The target is a bacterial four helix bundle protein.

Target sequence: MSAKIRTHRDLEVYQKTFDAAMQIFEVSKQFPKEETYSLTDQMRRSSRSVCSNLAEAWRKRRYEGAFISKLSDCEGEAAETQVWLEFAVKCRYMKRDEAAVLYKIYDEVIGTFVGMINHPETRVIRKKITGQQSDSVML

Starting nanobody, numbered sequentially along the chain: QLQLVESGGGLVQAGGSMRLSCAASRNFRGYSMGWHRQAPGKQRELVAKIFGLYTIYADSVKGRFTISRDNTKNTVYLQMNSLKVEDTAVYYCAADYISGDDAYWGQGTQVTVSS

Structure prediction before any mutation:
């Protein structure tokens, strides 16, 4: 127990995805202008959406269904970002070795989201209504 | 025009340490910065690269060499520990864009590791 989690910013997975999104922002500045409203836009959107959906999941963690749904969105946006990295390499907008580093980060992040989805009891805030507390036995 | 000047090379005994520096003439934000080396009779090879918060190392130097940078000084460093005779080479600093062949190179600094 090295750190207390008070906000989404305290999550290691949030920090990792934020840093990766910032790197995608920096590298995509060098993409050709014809990609501005295409690959560049989509890649920036998807990488940033991982972070925003995670923050939303954190705030909705009282409701297991909502928490899992937003984490599934995070997983989806992370996978979409990996697809955009593949296109960026194939279009020769990114060096393969540098894109591979980011791709691996999203692999690790996806694994973390899957783990959180399969074990939501570690993050879900228990509802204090007696009947519904017994329905939240996934804790 | 981005100009790169390496320093810190010289003679060192095997097992020793050495730190190379690469001073850039201006801000190198947006570049992938790296060190390459070329031993006599061999092709130039990547040693280490730093881009954003991430690093890449050649397998032969992992755990022994560390690349870092100080953006306020426009300088990239290569800390070389546990040096081996096989590390003897001219070391070049490089700044690279992701697209194309527009890499900028320094003049190189000799590192000689004696047994």
């Amino acid at each position: 127990m090295s750190a207390k989690i008070r906000t989404h910013r305290d999550l290691e997975v949030y920090q990792k995805t934020f840093d990766a999104a910032m790197q995608i922002f920096e590298v995509s500045k060098q993409f050709p202008k014809e990609e501005t409203y295409s690959l560049t836009d989509q890649m920036r959107r998807s990488s940033r959406s991982v972070c925003s959906n995670l923050a939303e999941a954190w705030r909705k963690r009282r409701y297991e269904g909502a928490f899992i749904s937003k984490l599934s969105d995070c997983e989806g946006e992370a996978a979409e970002t990996q697809v955009w990295l593949e296109f960026a390499v194939k279009c020769r907008y990114m060096k393969r070795d540098e894109a591979a580093v980011l791709y691996k980060i999203y692999d690790e992040v996806i694994g973390t989201f899957v783990g959180m989805i399969n074990h939501p009891e570690t993050r879900v805030i228990r509802k204090k209504i007696t009947g519904q507390q017994s329905d939240s036995v996934m804790l | 025009q981005l100009q790169l000047v390496e320093s810190g090379g010289g003679l060192v005994q095997a097992g020793g340490s050495m730190r190379l520096s690469c001073a850039a003439s201006r801000n190198f934000r947006g570049y992938s910065m790296g060190w390459h080396r070329q031993a006599p009779g061999k092709q130039r090879e990547l040693v280490a690269k730093i881009f954003g918060l991430y690093t890449i190392y050649a397998d032969s130097v992992k755990g022994r060499f560390t690349i870092s940078r100080d953006n306020t000084k426009n300088t990239v460093y290569l800390q070389m520990n546990s040096l081996k005779v096989e590390d003897t080479a001219v070391y070049y600093c490089a700044a690279d864009y992701i697209s194309g062949d527009d890499a900028y190179w320094g003049q190189g600094t000799q590192v000689t590791v004696s047994s």

All structures and changes in binding described here were predicted, not measured.

## Trial 1: positions 29 and 98

The variant with arginine 29 to threonine and isoleucine 98 to tyrosine was predicted to bind better than the starting nanobody. In CDR3, Ile98 had packed against target Val27. The larger tyrosine also reached target Glu26 and Gln30, and its backbone hydrogen-bonded to the latter. Position 29 in CDR1 made no steady contact either way, so wider coverage of the target helix was the likelier cause, though neither edit was tested alone. This variant became the working design.

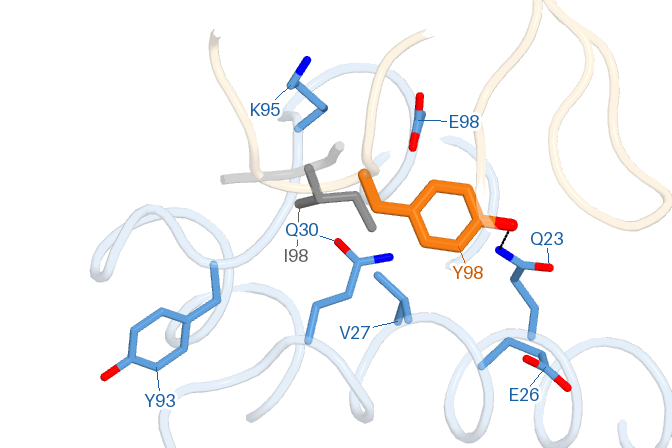
Isoleucine 98 to tyrosine, with the old side chain gray, the new one orange, and target residues including Glu26, Val27 and Gln30 blue. Dashes in these pictures mark polar contacts in a single prediction; the text goes by what most predictions agree on, which may be fewer bonds.

## Trial 2: positions 54 and 100

Tyrosine 54 to phenylalanine with glycine 100 to arginine left the modelled complex about as stable as before. In CDR2, Tyr54 had hydrogen-bonded to the backbone of target Asp19 and Ala20 while resting on target Gln23, Val101, Leu102 and Ile105. Phenylalanine lost the bonds but packed against all these residues, suggesting that the ring mattered more than the hydroxyl. In CDR3, Arg100 only grazed target Lys95, where glycine had made a backbone hydrogen bond. Neither edit was kept.

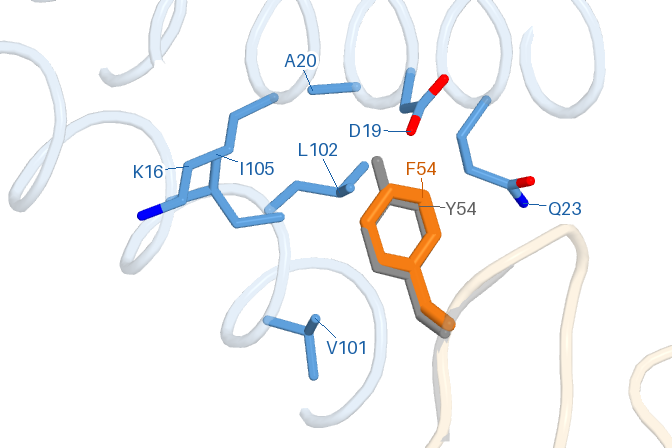
Tyrosine 54 to phenylalanine, among target Asp19, Ala20, Gln23, Val101, Leu102 and Ile105.

## Trial 3: positions 56 and 99

Computationally, the binder carrying isoleucine 56 to leucine and serine 99 to glycine bound less favorably than the working design. In CDR2, Ile56 had lain against target Asp97, Glu98 and Val101, while the differently branched leucine reached only Asp97. In CDR3, glycine gave up serine's hydrogen bonds to target Gln30 and its packing against target Tyr93. Either loss could have been responsible, and both edits were dropped.

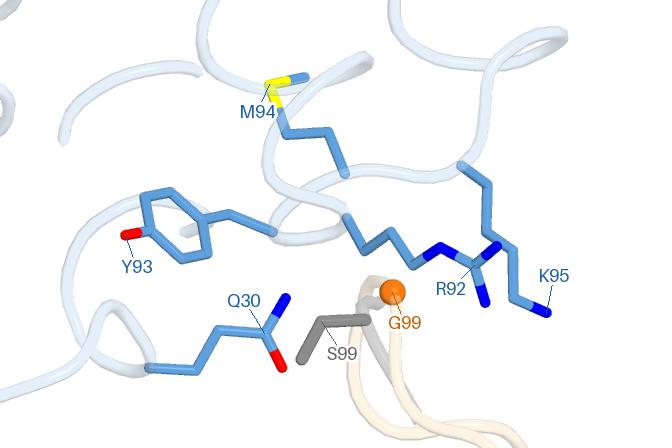
Serine 99 to glycine, near target Gln30, Arg92, Tyr93 and Lys95.

## Trial 4: positions 51 and 99

With phenylalanine 51 to tyrosine and serine 99 to proline in place, the binder was expected to bind far worse. It had no reliable placement on the target, so only the old contacts offered clues. In CDR2, Phe51 had packed against target Glu98 and Val101, where an added hydroxyl may not have fitted. Proline lacks both the hydroxyl and the backbone NH that serine could offer target Gln30. The working design stood.

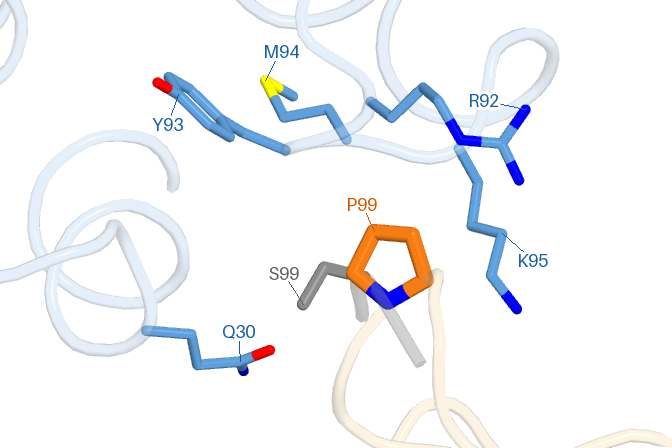
Serine 99 to proline, laid onto the earlier pose beside target Gln30 and Tyr93.

## Trial 5: positions 54 and 100

Tyrosine 54 to lysine with glycine 100 to isoleucine brought a steep decline in predicted affinity, and no dependable binding geometry emerged. Unlike phenylalanine, lysine would have put a charge against the hydrophobic patch of target Val101, Leu102 and Ile105. The branched isoleucine may also have disturbed the backbone bond to target Lys95. Both edits were set aside.

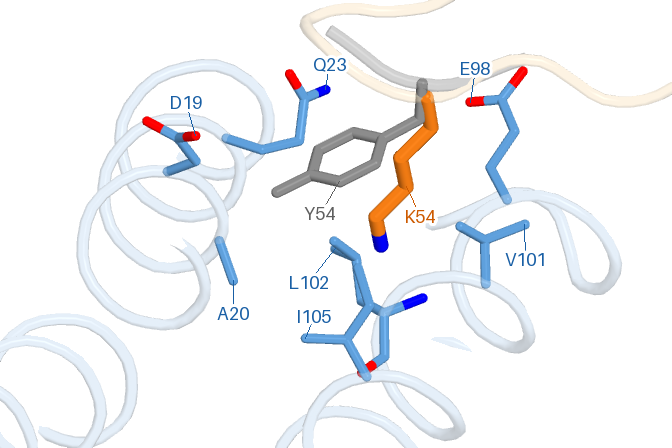
Tyrosine 54 to lysine, overlaid on the earlier pose near target Val101, Leu102 and Ile105.

## Trial 6: positions 97 and 99

The variant with tyrosine 97 to glutamate and serine 99 to asparagine was predicted to bind better than the working design. Position 97 in CDR3 exchanged packing against target Gln30 for a backbone hydrogen bond to target Lys95. Asn99 retained serine's backbone bond to target Gln30 and its contact with target Tyr93. It also packed against Gln30 and bonded to that residue's backbone, perhaps helped by the longer reach of its amide. Both edits were carried forward, their separate contributions unknown.

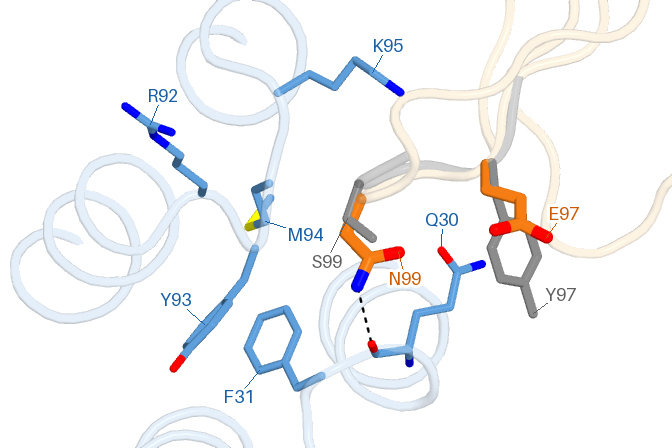
Serine 99 to asparagine and tyrosine 97 to glutamate, with target Gln30, Tyr93 and Lys95.

## Trial 7: positions 96 and 97

Aspartate 96 to serine with glutamate 97 to proline stabilized the modelled complex. The contacts did not explain why: Ser96 in CDR3 lost aspartate's salt bridge to target Lys95, and Pro97 simply kept the backbone hydrogen bond to that lysine. One possibility is that proline stiffened the loop in a useful shape. Both edits entered the working design.

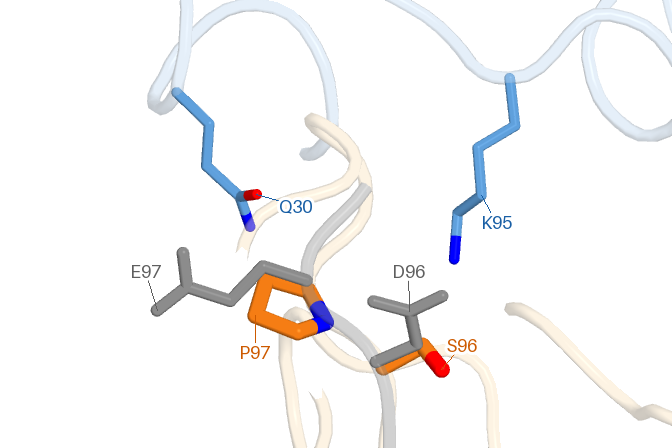
Glutamate 97 to proline and aspartate 96 to serine, with target Gln30 and Lys95.

## Trial 8: positions 53 and 96

Computationally, the binder carrying leucine 53 to lysine and serine 96 to glutamate bound comparably to the working design. In CDR2, Lys53 preserved leucine's packing against target Asp19 and added a salt bridge to it, while Glu96 restored the bridge to target Lys95. Surface charge pairs often gain little because each partner must shed water, which may have applied here. Neither edit was adopted.

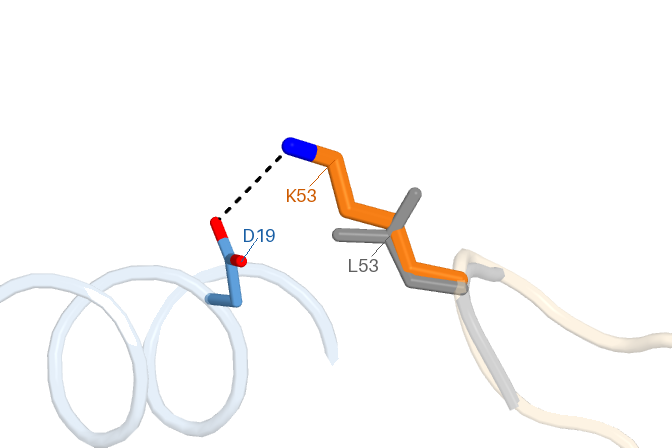
Leucine 53 to lysine, beside target Asp19.

## Trial 9: positions 96 and 99

With serine 96 to proline and asparagine 99 to glycine in place, the binder was expected to bind much more weakly, and its position on the target became uncertain. Ser96 had only brushed target Lys95, but a second consecutive proline may have distorted CDR3. Glycine removed the side chain that had rested against target Gln30 and may have loosened the loop. The edits were discarded.

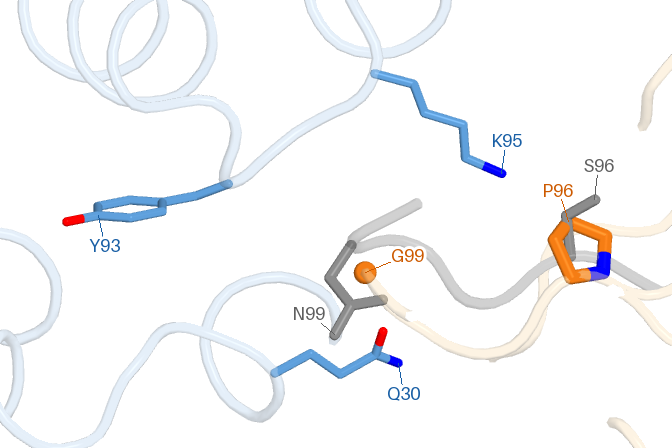
Asparagine 99 to glycine and serine 96 to proline, laid onto the earlier pose near target Gln30, Tyr93 and Lys95.

## Trial 10: positions 32 and 51

Serine 32 to asparagine with phenylalanine 51 to threonine sharply lowered predicted affinity and gave no trustworthy complex. In CDR1, Ser32 had hydrogen-bonded to target Glu98, at a spacing the longer asparagine might not have matched. Threonine was probably too small to replace the ring against target Glu98 and Val101. The working design was unchanged.

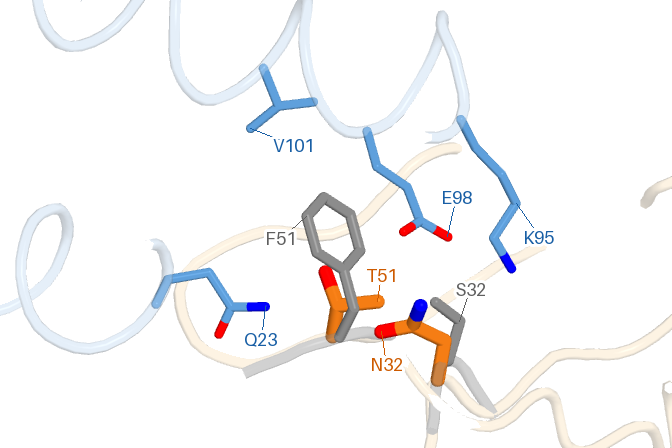
Phenylalanine 51 to threonine and serine 32 to asparagine, overlaid on the earlier pose by target Glu98 and Val101.

## Trial 11: positions 32 and 56

The variant with serine 32 to tyrosine and isoleucine 56 to alanine was predicted to bind far worse and could not be placed reliably. Tyrosine may have crowded target Glu98, while alanine would have lacked most of the surface that isoleucine laid against target Asp97, Glu98 and Val101. Neither edit was kept.

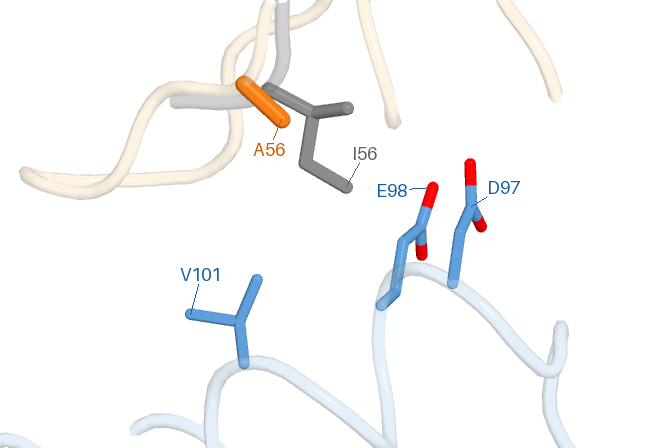
Isoleucine 56 to alanine, laid onto the earlier pose with target Asp97, Glu98 and Val101.

## Trial 12: positions 52 and 100

Glycine 52 to alanine with glycine 100 to leucine strongly destabilized the modelled complex. Locally, little seemed amiss: Ala52 in CDR2 skimmed target Gln23 as glycine had, and position 100 went from a faint contact with target Lys95 to a backbone hydrogen bond. However, the binder shifted, and its Tyr98 lost packing against target Glu26 and Gln30. Adding side chains apparently cost contacts elsewhere, and the edits were dropped.

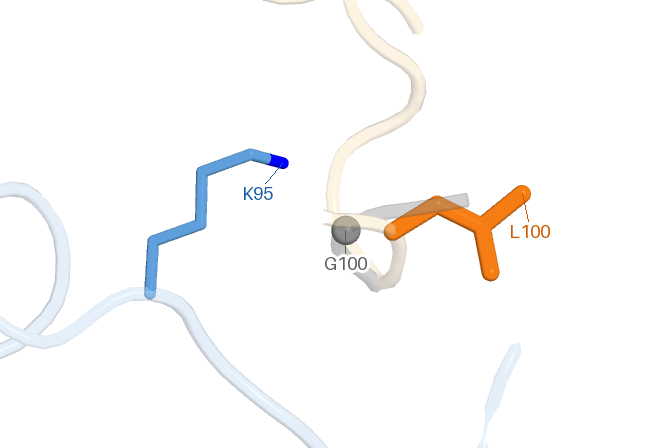
Glycine 100 to leucine, beside target Lys95.

## Trial 13: positions 30 and 52

Computationally, the binder carrying glycine 30 to glutamate and glycine 52 to threonine bound far less favorably, with no well-defined orientation. In CDR1, Gly30 had made a backbone hydrogen bond to target Gln30, while Gly52 had scarcely met target Gln23. Glycine permits tight spacing and unusual backbone angles, which either loop may have needed. Both glycines stayed.

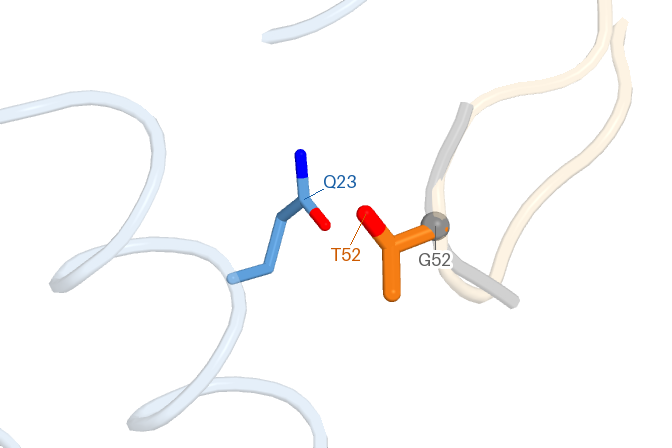
Glycine 52 to threonine, overlaid on the earlier pose near target Gln23.

## Trial 14: positions 32 and 51

With serine 32 to aspartate and phenylalanine 51 to lysine in place, the binder was expected to bind far worse, and no convincing complex resulted. Aspartate would have faced target Glu98 with a like charge instead of a hydrogen-bond donor. Lysine would have replaced aromatic packing against target Val101 with a flexible, charged chain. The working design was retained.

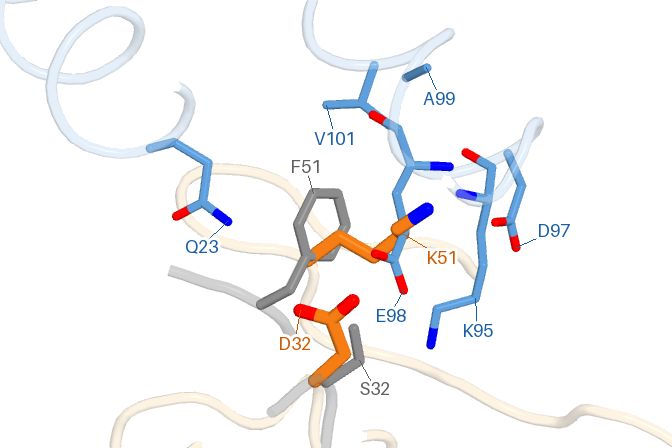
Phenylalanine 51 to lysine and serine 32 to aspartate, laid onto the earlier pose near target Asp97, Glu98 and Val101.

## Trial 15: positions 51 and 97

Phenylalanine 51 to tyrosine with proline 97 to arginine produced a large drop in predicted affinity and left the binding geometry unresolved. Tyr51 had also featured in the fourth trial, raising the suspicion that its hydroxyl fitted poorly by target Glu98 and Val101. Yet arginine would have relaxed CDR3 and brought a positive charge near target Lys95, so the cause remained open. Neither edit was carried forward.

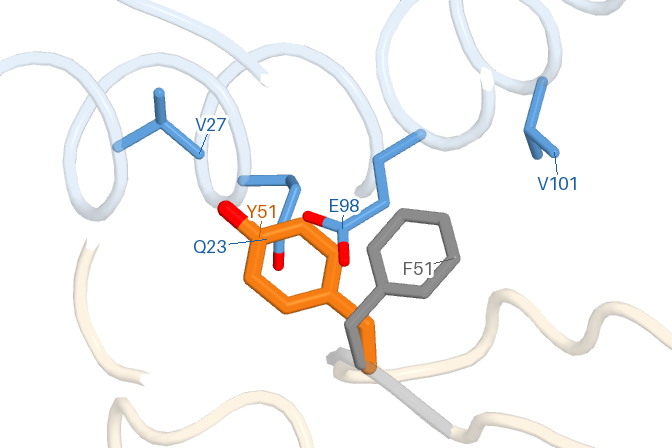
Phenylalanine 51 to tyrosine, overlaid on the earlier pose among target Gln23, Val27, Glu98 and Val101.

## The resulting design

The best design overall came from the seventh trial and was predicted to bind far better than the start. It differed by Thr29, Ser96, Pro97, Tyr98 and Asn99.

Final sequence: QLQLVESGGGLVQAGGSMRLSCAASRNFTGYSMGWHRQAPGKQRELVAKIFGLYTIYADSVKGRFTISRDNTKNTVYLQMNSLKVEDTAVYYCAASPYNGDDAYWGQGTQVTVSS

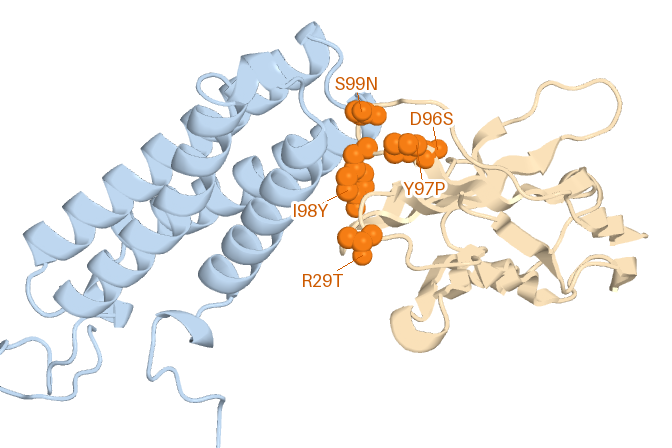
The whole final complex, with the target pale blue, the binder pale orange and side chains that differ from the start as orange spheres.

The predictions favored a binder that covered the target's helices with hydrophobic CDR2 side chains: phenylalanine at 51, isoleucine at 56, and an aromatic ring at 54 against target Val101, Leu102 and Ile105. Beside these, the small hydroxyl side chain of Ser32 bonded to target Glu98, and the binder's Lys49, never varied, formed salt bridges with target Asp97 and Glu98. In CDR3, they favored tyrosine at 98 across target Glu26, Val27 and Gln30, a compact polar residue such as asparagine at 99, and proline at 97 with its backbone bonded to target Lys95.

Extra salt bridges from binder positions 53 and 96 brought no predicted gain. Because edits came in pairs, the warnings are tentative, but the predictions argued against replacing the binder's Phe51, Gly30 or Gly52, and against bulk or negative charge at 32, lysine at 54, reduced packing at 56, and glycine or proline at 99.